# Substitutions in a nanobody against a PadR-type regulator

The target is a transcription regulator PadR N-terminal domain-containing protein from Micromonosporaceae.

Target sequence: MTTPRLLVLRALLADPAQERYGLELAGAAGLEPGTIYPILVAFETAGWLSSREEDVDVHAAGRPRRRYYRLTAAGETAARTALDSASARRRTANPRPAW

Starting nanobody, numbered sequentially: EVQLVESGGGLVQAGGSLRLFCAASGFTFSRYDMAWLRQAPGKRREWVADIVPGGIPEYADSVKDRFTISRDNAKNTVSLQMNSLKPEDTAIYFCARDRFPKSVAPINVDDLYDYWGQGTQVTVSS

Predicted structure:
Amino acid sequence: MTTPRLLVLRALLADPAQERYGLELAGAAGLEPGTIYPILVAFETAGWLSSREEDVDVHAAGRPRRRYYRLTAAGETAARTALDSASARRRTANPRPAW
Amino acid sequence: EVQLVESGGGLVQAGGSLRLFCAASGFTFSRYDMAWLRQAPGKRREWVADIVPGGIPEYADSVKDRFTISRDNAKNTVSLQMNSLKPEDTAIYFCARDRFPKSVAPINVDDLYDYWGQGTQVTVSS
């Protein structure tokens, strides 16, 4: 799990029910636009994301269609595990009181 | 109440430059995609550029390399720097906020945005 991939997972988990698109996620993760798409492809191939295209007529809109991504149940679990593991490596774990 | 107020339009000769501004209020500006669109006489409104909260821009092919969109999330403003202006750039320019939640069945480009400014006229003479 690379640092850019962790940044994308953090951005996705900020609102896991929200659909997101590539340029938006790149901005939220602090990544260049060219970096985001291989990560999104890898996560979709792994079954962590599903996607849909915006259903706007490109000719009428004059704007490129956006591809929206959302976390799957497997992706949400994988994202939380990856971020928890990364956080545990950077600090000493403290046992919580049993109350 | 959401408000978007454009300014900076005017008359300029071909090859000249203008900078448009959009002042936003009434919403959490730093969370929304913002856009500039334009409408020439007798034509439908067309997308010019947008900018995500993190500052990454996207441009229509017709304005790429001549126009620069930017935003200042601390001041709640969007700007459009327009260089090397052509008569074809003559239009009313609108600041718009990207819709949330997204339109289920958009009919035209206008359906992608939920709030608009009143527009500012840009006229480019030969």

All structures and binding effects here are model predictions, and experiments might show otherwise.

## 1. p.Ile56Gln/p.Leu112Trp

The binder's CDR2 residue Ile56 rests against target Ala26, Gly27 and Pro33, while its CDR3 residue Leu112 grazes target Glu54, Val56 and Arg63. Once both substitutions are introduced, the predicted interaction weakens sharply, so the starting design remains the parent sequence. No reliable pose emerges, and neither substitution can be blamed alone.

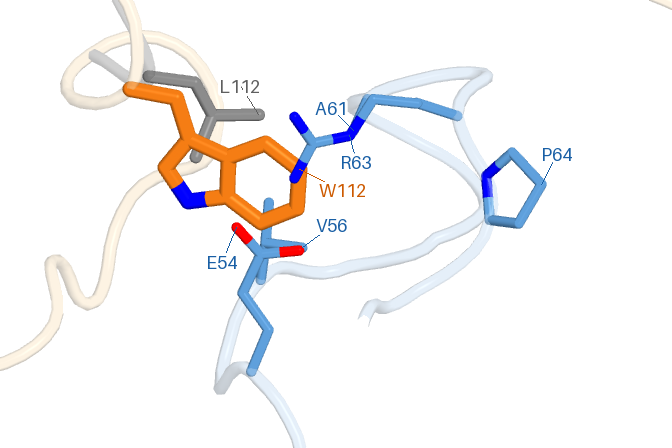
p.Leu112Trp overlaid on the earlier pose, with the old side chain gray, the new one orange, and target Glu54, Val56 and Arg63 blue. Each close-up shows one of several predicted models, with close polar atoms joined by dashes; the text goes by what most predictions agree on, which may be fewer bonds.

## 2. p.Lys102Gly

Lys102 in CDR3 leans on target Tyr68, close to the like charge of target Arg66. Computationally, this candidate binds far less favorably than the parent sequence. Its placement is uncertain, but lost packing or a looser loop may outweigh any relief from repulsion.

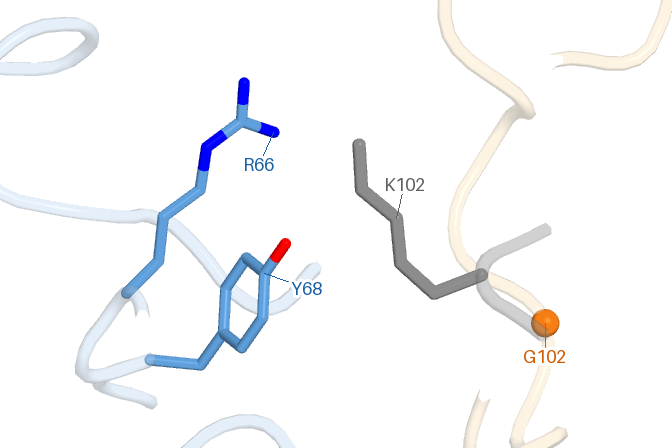
p.Lys102Gly overlaid on the earlier pose, beside target Arg66 and Tyr68.

## 3. p.Gly54Val

Gly54 in CDR2 just reaches target Gly27. Taken on its own, valine appears to disfavor predicted binding strongly. The complex cannot be modelled confidently; a branched side chain may crowd the target helix or strain the binder's turn.

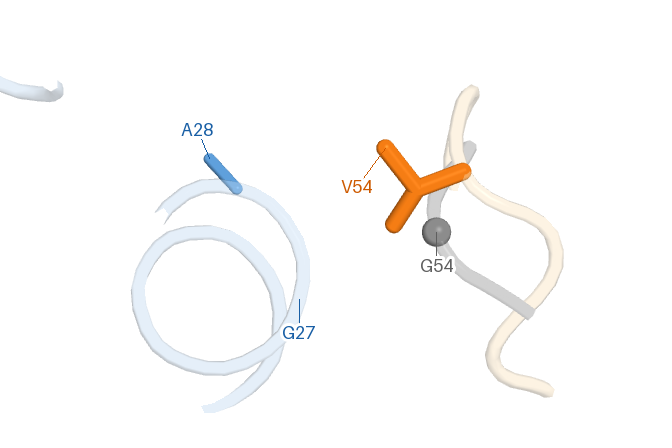
p.Gly54Val beside target Gly27 and Ala28.

## 4. p.Ser103Glu

Ser103 in CDR3 has no consistent partner on the target. Should it become glutamate, recognition is expected to deteriorate. No dependable pose results, and the contacts do not explain the loss.

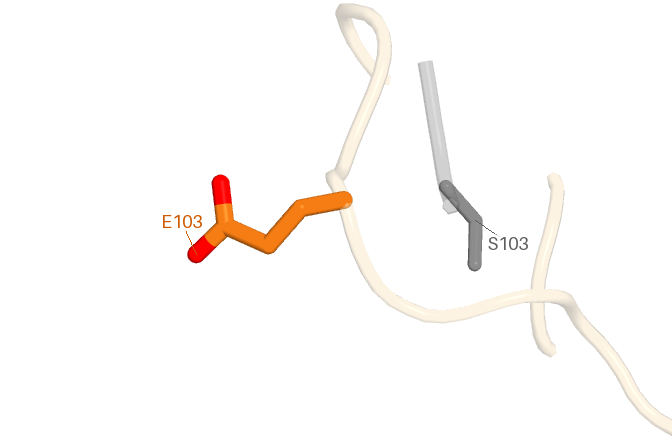
p.Ser103Glu overlaid on the earlier pose, with no target residue close enough to draw.

## 5. p.Gly54Thr

This candidate puts threonine at binder Gly54, which skims target Gly27. Relative to the parent sequence, the modelled interaction is much weaker. The pose is unresolved. Since polar threonine and nonpolar valine both fare badly, size or backbone geometry probably matters more than polarity.

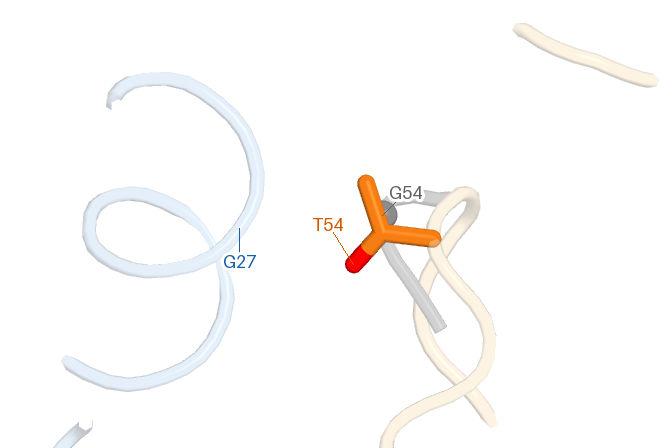
p.Gly54Thr beside target Gly27.

## 6. p.Phe100Gly

Phe100 in CDR3 lies against target Gln18. Once glycine is introduced, the predicted interaction strengthens greatly, and this candidate becomes the parent sequence.

Gly100 only brushes target Tyr68, but binder Pro101 now meets target Glu19 and hydrogen-bonds through its backbone to target Arg52. Binder Glu58 gains contact with target Pro64, while binder Lys102 leaves target Tyr68 and the repulsive Arg66. Removing the ring plausibly lets the loop settle into a better fit.

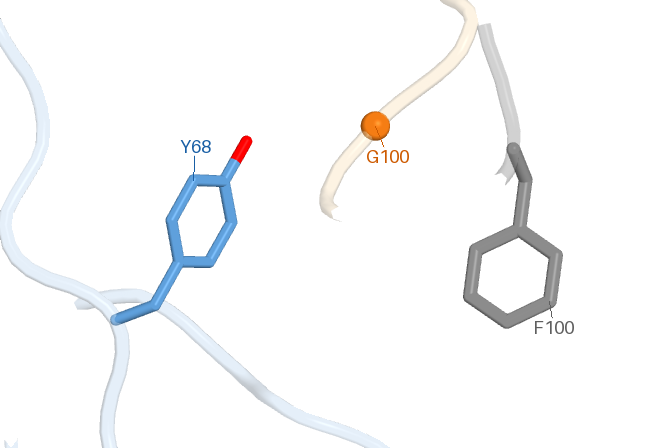
p.Phe100Gly near target Tyr68, with the old binder overlaid on the new pose.

## 7. p.Pro53Lys

Pro53 in CDR2 lightly contacts target Glu24. Computationally, the lysine candidate binds less favorably than the parent sequence. Lys53 presses against Glu24 without forming a salt bridge, and binder Asp33 loses its bridge to target Arg66. Proline may help hold the surrounding site in shape.

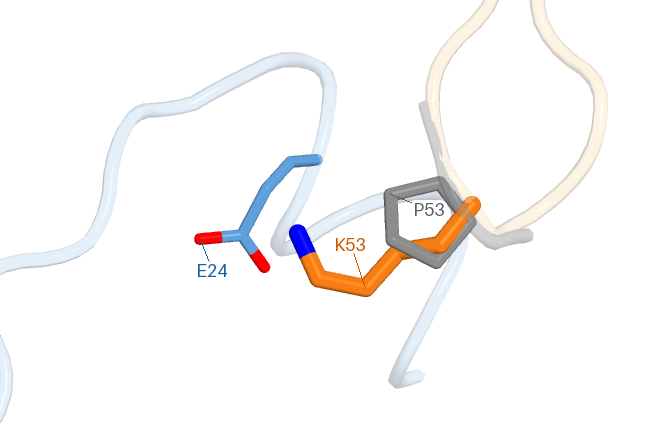
p.Pro53Lys beside target Glu24.

## 8. p.Ile56Tyr/p.Ala105Ser

Binder Ile56 covers target Ala26, Gly27 and Pro33, and Ala105 in CDR3 grazes target Asp55. Taken together, the substitutions appear to favor predicted binding, and both are carried forward.

Tyr56 keeps those contacts, adds target Leu23 and hydrogen-bonds to the backbone of target Leu31. Ser105 hydrogen-bonds to Asp55, while binder Glu58 loses target Pro64. Each new hydroxyl finds a partner, so either could contribute.

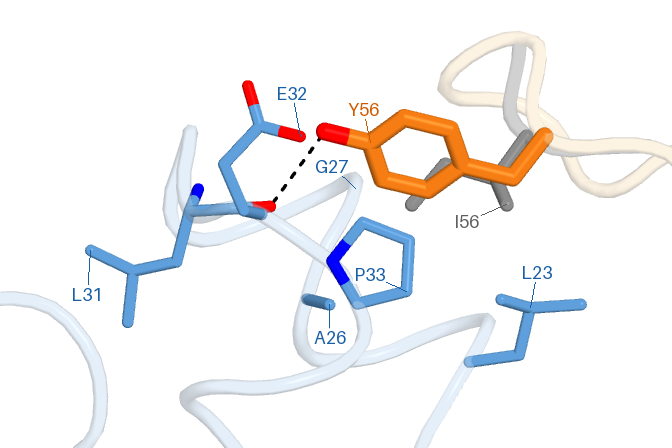
p.Ile56Tyr among target Leu23, Ala26, Gly27, Leu31 and Pro33.

## 9. p.Asp98Glu

Asp98 in CDR3 forms a salt bridge with target Arg66. Should it be lengthened to glutamate, recognition is predicted to deteriorate severely. The bridge survives, binder Glu58 also pairs with Arg66, and binder Pro106 loses target Asp55. The extra methylene may displace the loop even though the charge is conserved.

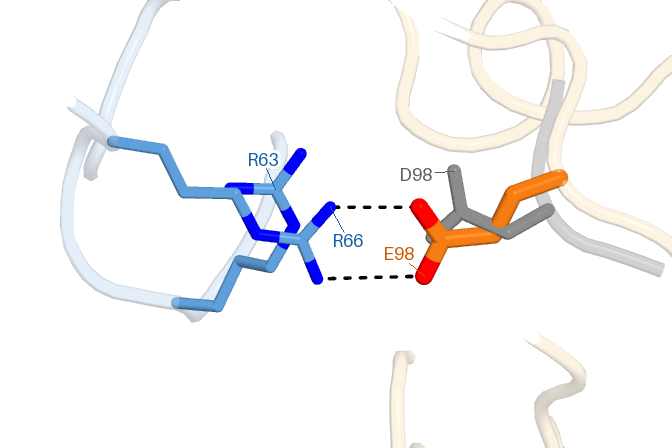
p.Asp98Glu beside target Arg63 and Arg66.

## 10. p.Val109Tyr

Val109 in CDR3 sits against target Ala61. Relative to the parent sequence, tyrosine makes the computed interaction neither appreciably stronger nor weaker, and valine stays.

Tyr109 lies along target Gly62 and Arg63, hydrogen-bonding to the latter's backbone, and the binder framework gains contacts with target His59 and Ala61. Losses may offset this: binder Val52 leaves target Tyr21, and binder Pro101 loses its bond to target Arg52.

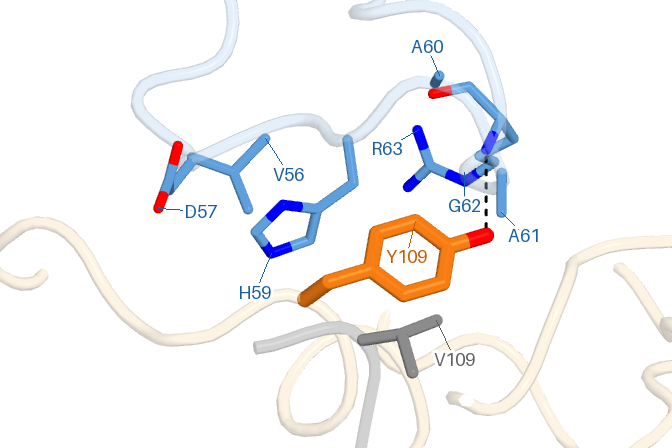
p.Val109Tyr near target His59, Ala61, Gly62 and Arg63.

## 11. p.Glu58Gln

Glu58 in CDR2 contacts target Leu23. Once glutamine is introduced, the modelled interaction strengthens, giving a new parent sequence. Gln58 keeps that contact, and binder Leu112 now rests against target Arg63. A neutral amide is probably easier to bury beside leucine than a charged carboxylate.

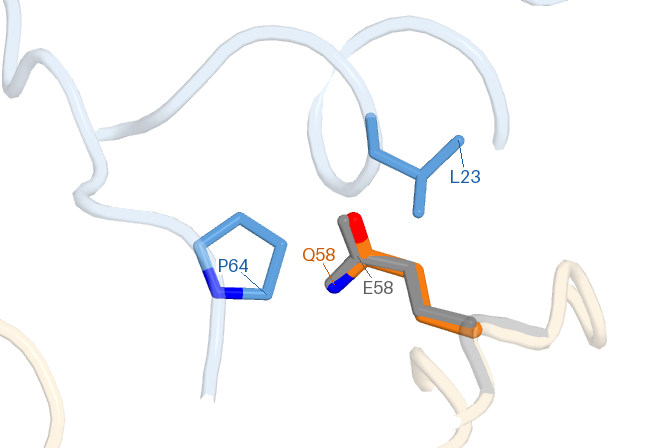
p.Glu58Gln beside target Leu23 and Pro64.

## 12. p.Tyr56Ile

Binder Tyr56 spans target Leu23, Ala26, Gly27 and Pro33 and bonds to the Leu31 backbone. Computationally, the isoleucine candidate binds comparably to the parent sequence, which is retained.

Ile56 preserves the packing without that hydrogen bond, and the backbone of binder Gly100 gains one to target Tyr68. The tyrosine hydroxyl thus seems dispensable, hinting, without proof, that Ser105 contributes in candidate 8.

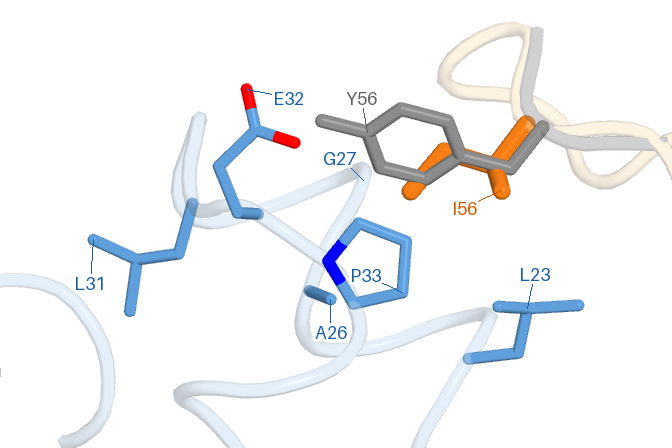
p.Tyr56Ile among target Leu23, Ala26, Gly27, Leu31 and Pro33.

## 13. p.Pro106Val/p.Leu112Lys

In CDR3, Pro106 lies against target Asp55 and Val56, and Leu112 against target Val56 and Arg63. Taken together, the substitutions appear to disfavor predicted binding heavily.

Val106 makes only glancing contact. Lys112 forms a salt bridge with target Glu54 but sits beside the positive Arg63, which now pairs with binder Asp98. Lost nonpolar packing and charge repulsion may outweigh the new bridges.

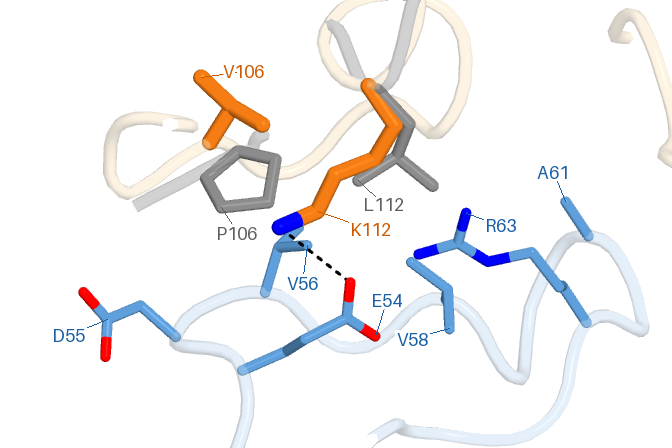
p.Pro106Val/p.Leu112Lys near target Glu54, Asp55, Val56 and Arg63.

## 14. p.Tyr56Val

Binder Tyr56 reaches across the target patch from Leu23 to Pro33. Should it shrink to valine, recognition is expected to deteriorate. Only the Leu23 contact remains. Because isoleucine is tolerated, the likely problem is insufficient reach rather than the missing ring.

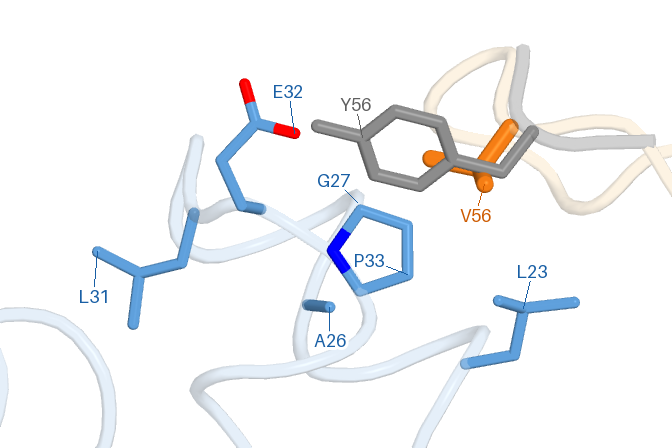
p.Tyr56Val among target Leu23, Ala26, Gly27, Leu31 and Pro33.

## 15. p.Asp33Val

Asp33 in CDR1 touches and hydrogen-bonds to target Tyr21 and forms a salt bridge with target Arg66. Relative to the parent sequence, valine leaves the predicted interaction about as strong, and it is not adopted. Val33 retains only the Tyr21 packing. Binder Asp50 and Asp98 may be sufficient partners for Arg66.

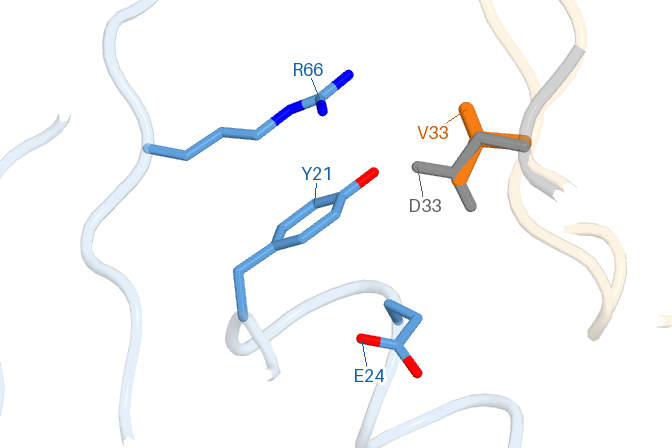
p.Asp33Val beside target Tyr21, Glu24 and Arg66.

## 16. p.Pro106Leu

Binder Pro106 rests on target loop residues Asp55 and Val56. Once leucine is introduced, the computed interaction persists essentially unaltered, and proline stays. Leu106 merely brushes target Asp55 and Asp57, and the backbone bond to target Arg52 passes from binder Pro101 to Lys102. The loop seems able to adjust.

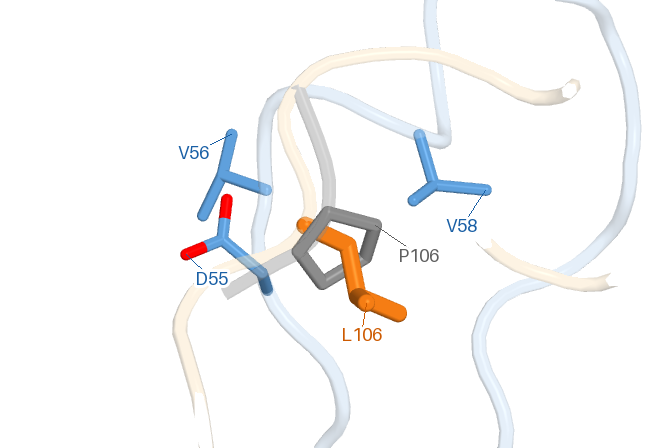
p.Pro106Leu near target Asp55, Val56 and Val58.

## 17. p.Tyr56Ile/p.Pro101Gly

Binder Tyr56 covers the patch around target Gly27, while Pro101 in CDR3 contacts target Glu19, Tyr68 and Arg52. Computationally, this candidate binds less favorably than the parent sequence.

Ile56 keeps the packing, and Gly101 keeps the backbone bond to Arg52 but loses Glu19 and Tyr68. Since p.Tyr56Ile alone is neutral, the cost probably comes from losing proline's ring and rigidity.

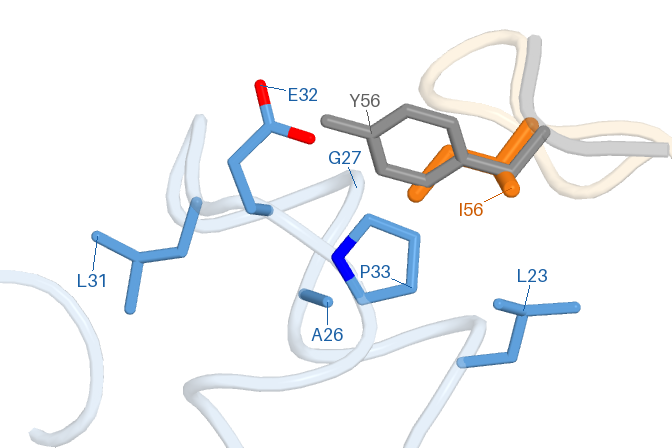
p.Tyr56Ile beside target Leu23, Ala26, Gly27, Leu31 and Pro33.

## 18. p.Tyr56Asn/p.Leu112Gly

Binder Tyr56 covers target Leu23, Ala26, Gly27 and Pro33, and binder Leu112 meets target Val56 and Arg63. Taken together, the substitutions appear to disfavor modelled binding greatly. No trustworthy pose is found. Stripping nonpolar surface from both sites is a plausible cause, though their shares cannot be separated.

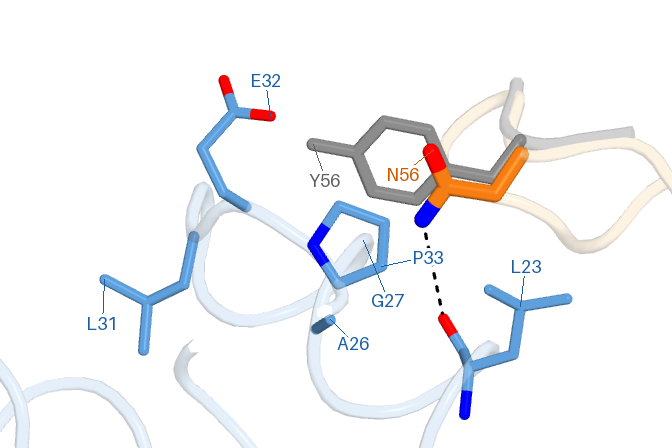
p.Tyr56Asn among target Leu23, Ala26, Gly27, Leu31 and Pro33.

## 19. p.Leu112Val

Binder Leu112 nestles against target Val56 and Arg63. Should it become valine, recognition is predicted to deteriorate sharply. Val112 contacts target Val58 instead, and binder Pro101 loses its bond to target Arg52, although binder Trp47 gains contacts with target Ala61. Leucine's length and shape probably help seat CDR3.

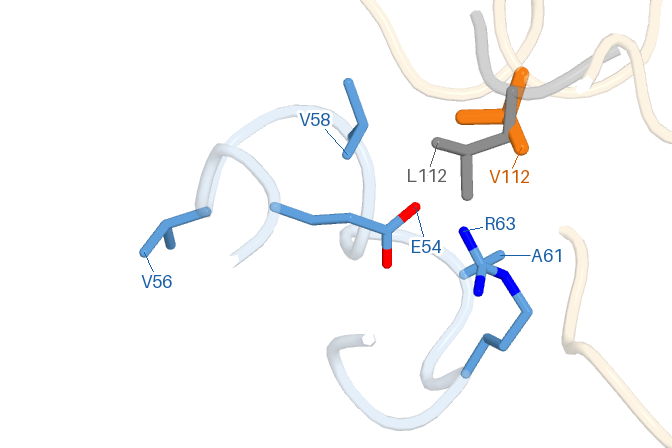
p.Leu112Val near target Val56, Val58, Ala61 and Arg63.

## What the predictions favor

Candidate 11 ranks best overall, with predicted binding far better than that of the starting design. It carries p.Ile56Tyr/p.Glu58Gln/p.Phe100Gly/p.Ala105Ser.

Final sequence: EVQLVESGGGLVQAGGSLRLFCAASGFTFSRYDMAWLRQAPGKRREWVADIVPGGYPQYADSVKDRFTISRDNAKNTVSLQMNSLKPEDTAIYFCARDRGPKSVSPINVDDLYDYWGQGTQVTVSS

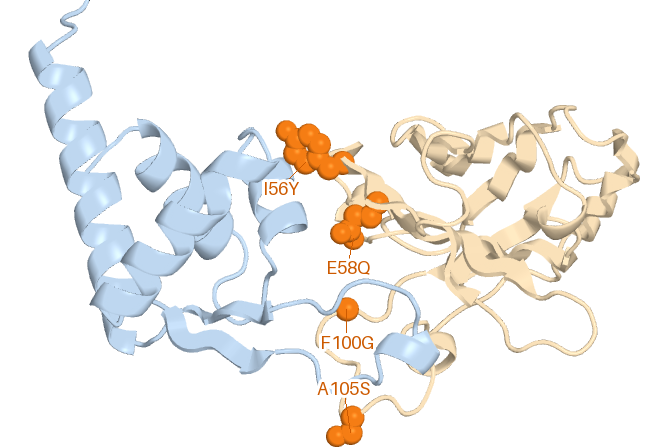
The final complex, with the target pale blue, the binder pale orange and the side chains that differ from the start as orange spheres.

In CDR2, the predictions favor tyrosine or isoleucine at position 56, large enough to span target Leu23 to Pro33, and neutral glutamine at 58. They favor keeping binder Pro53 and Gly54.

Target Arg66 pairs with binder Asp33, Asp50 and Asp98. Position 33 tolerates valine, whereas 98 strongly prefers aspartate to glutamate. Elsewhere in CDR3, the favored arrangement is glycine at 100, proline at 101 against target Glu19 and Tyr68, and leucine at 112 against target Val56 and Arg63. Serine at 105 may help, while 106 tolerates leucine and 109 tolerates tyrosine.

The predictions argue against branched residues at binder position 54, valine at 56 or 112, phenylalanine at 100 and glycine at 101. Glycine at 102 and glutamate at 103 are also disfavored, at least while Phe100 is present.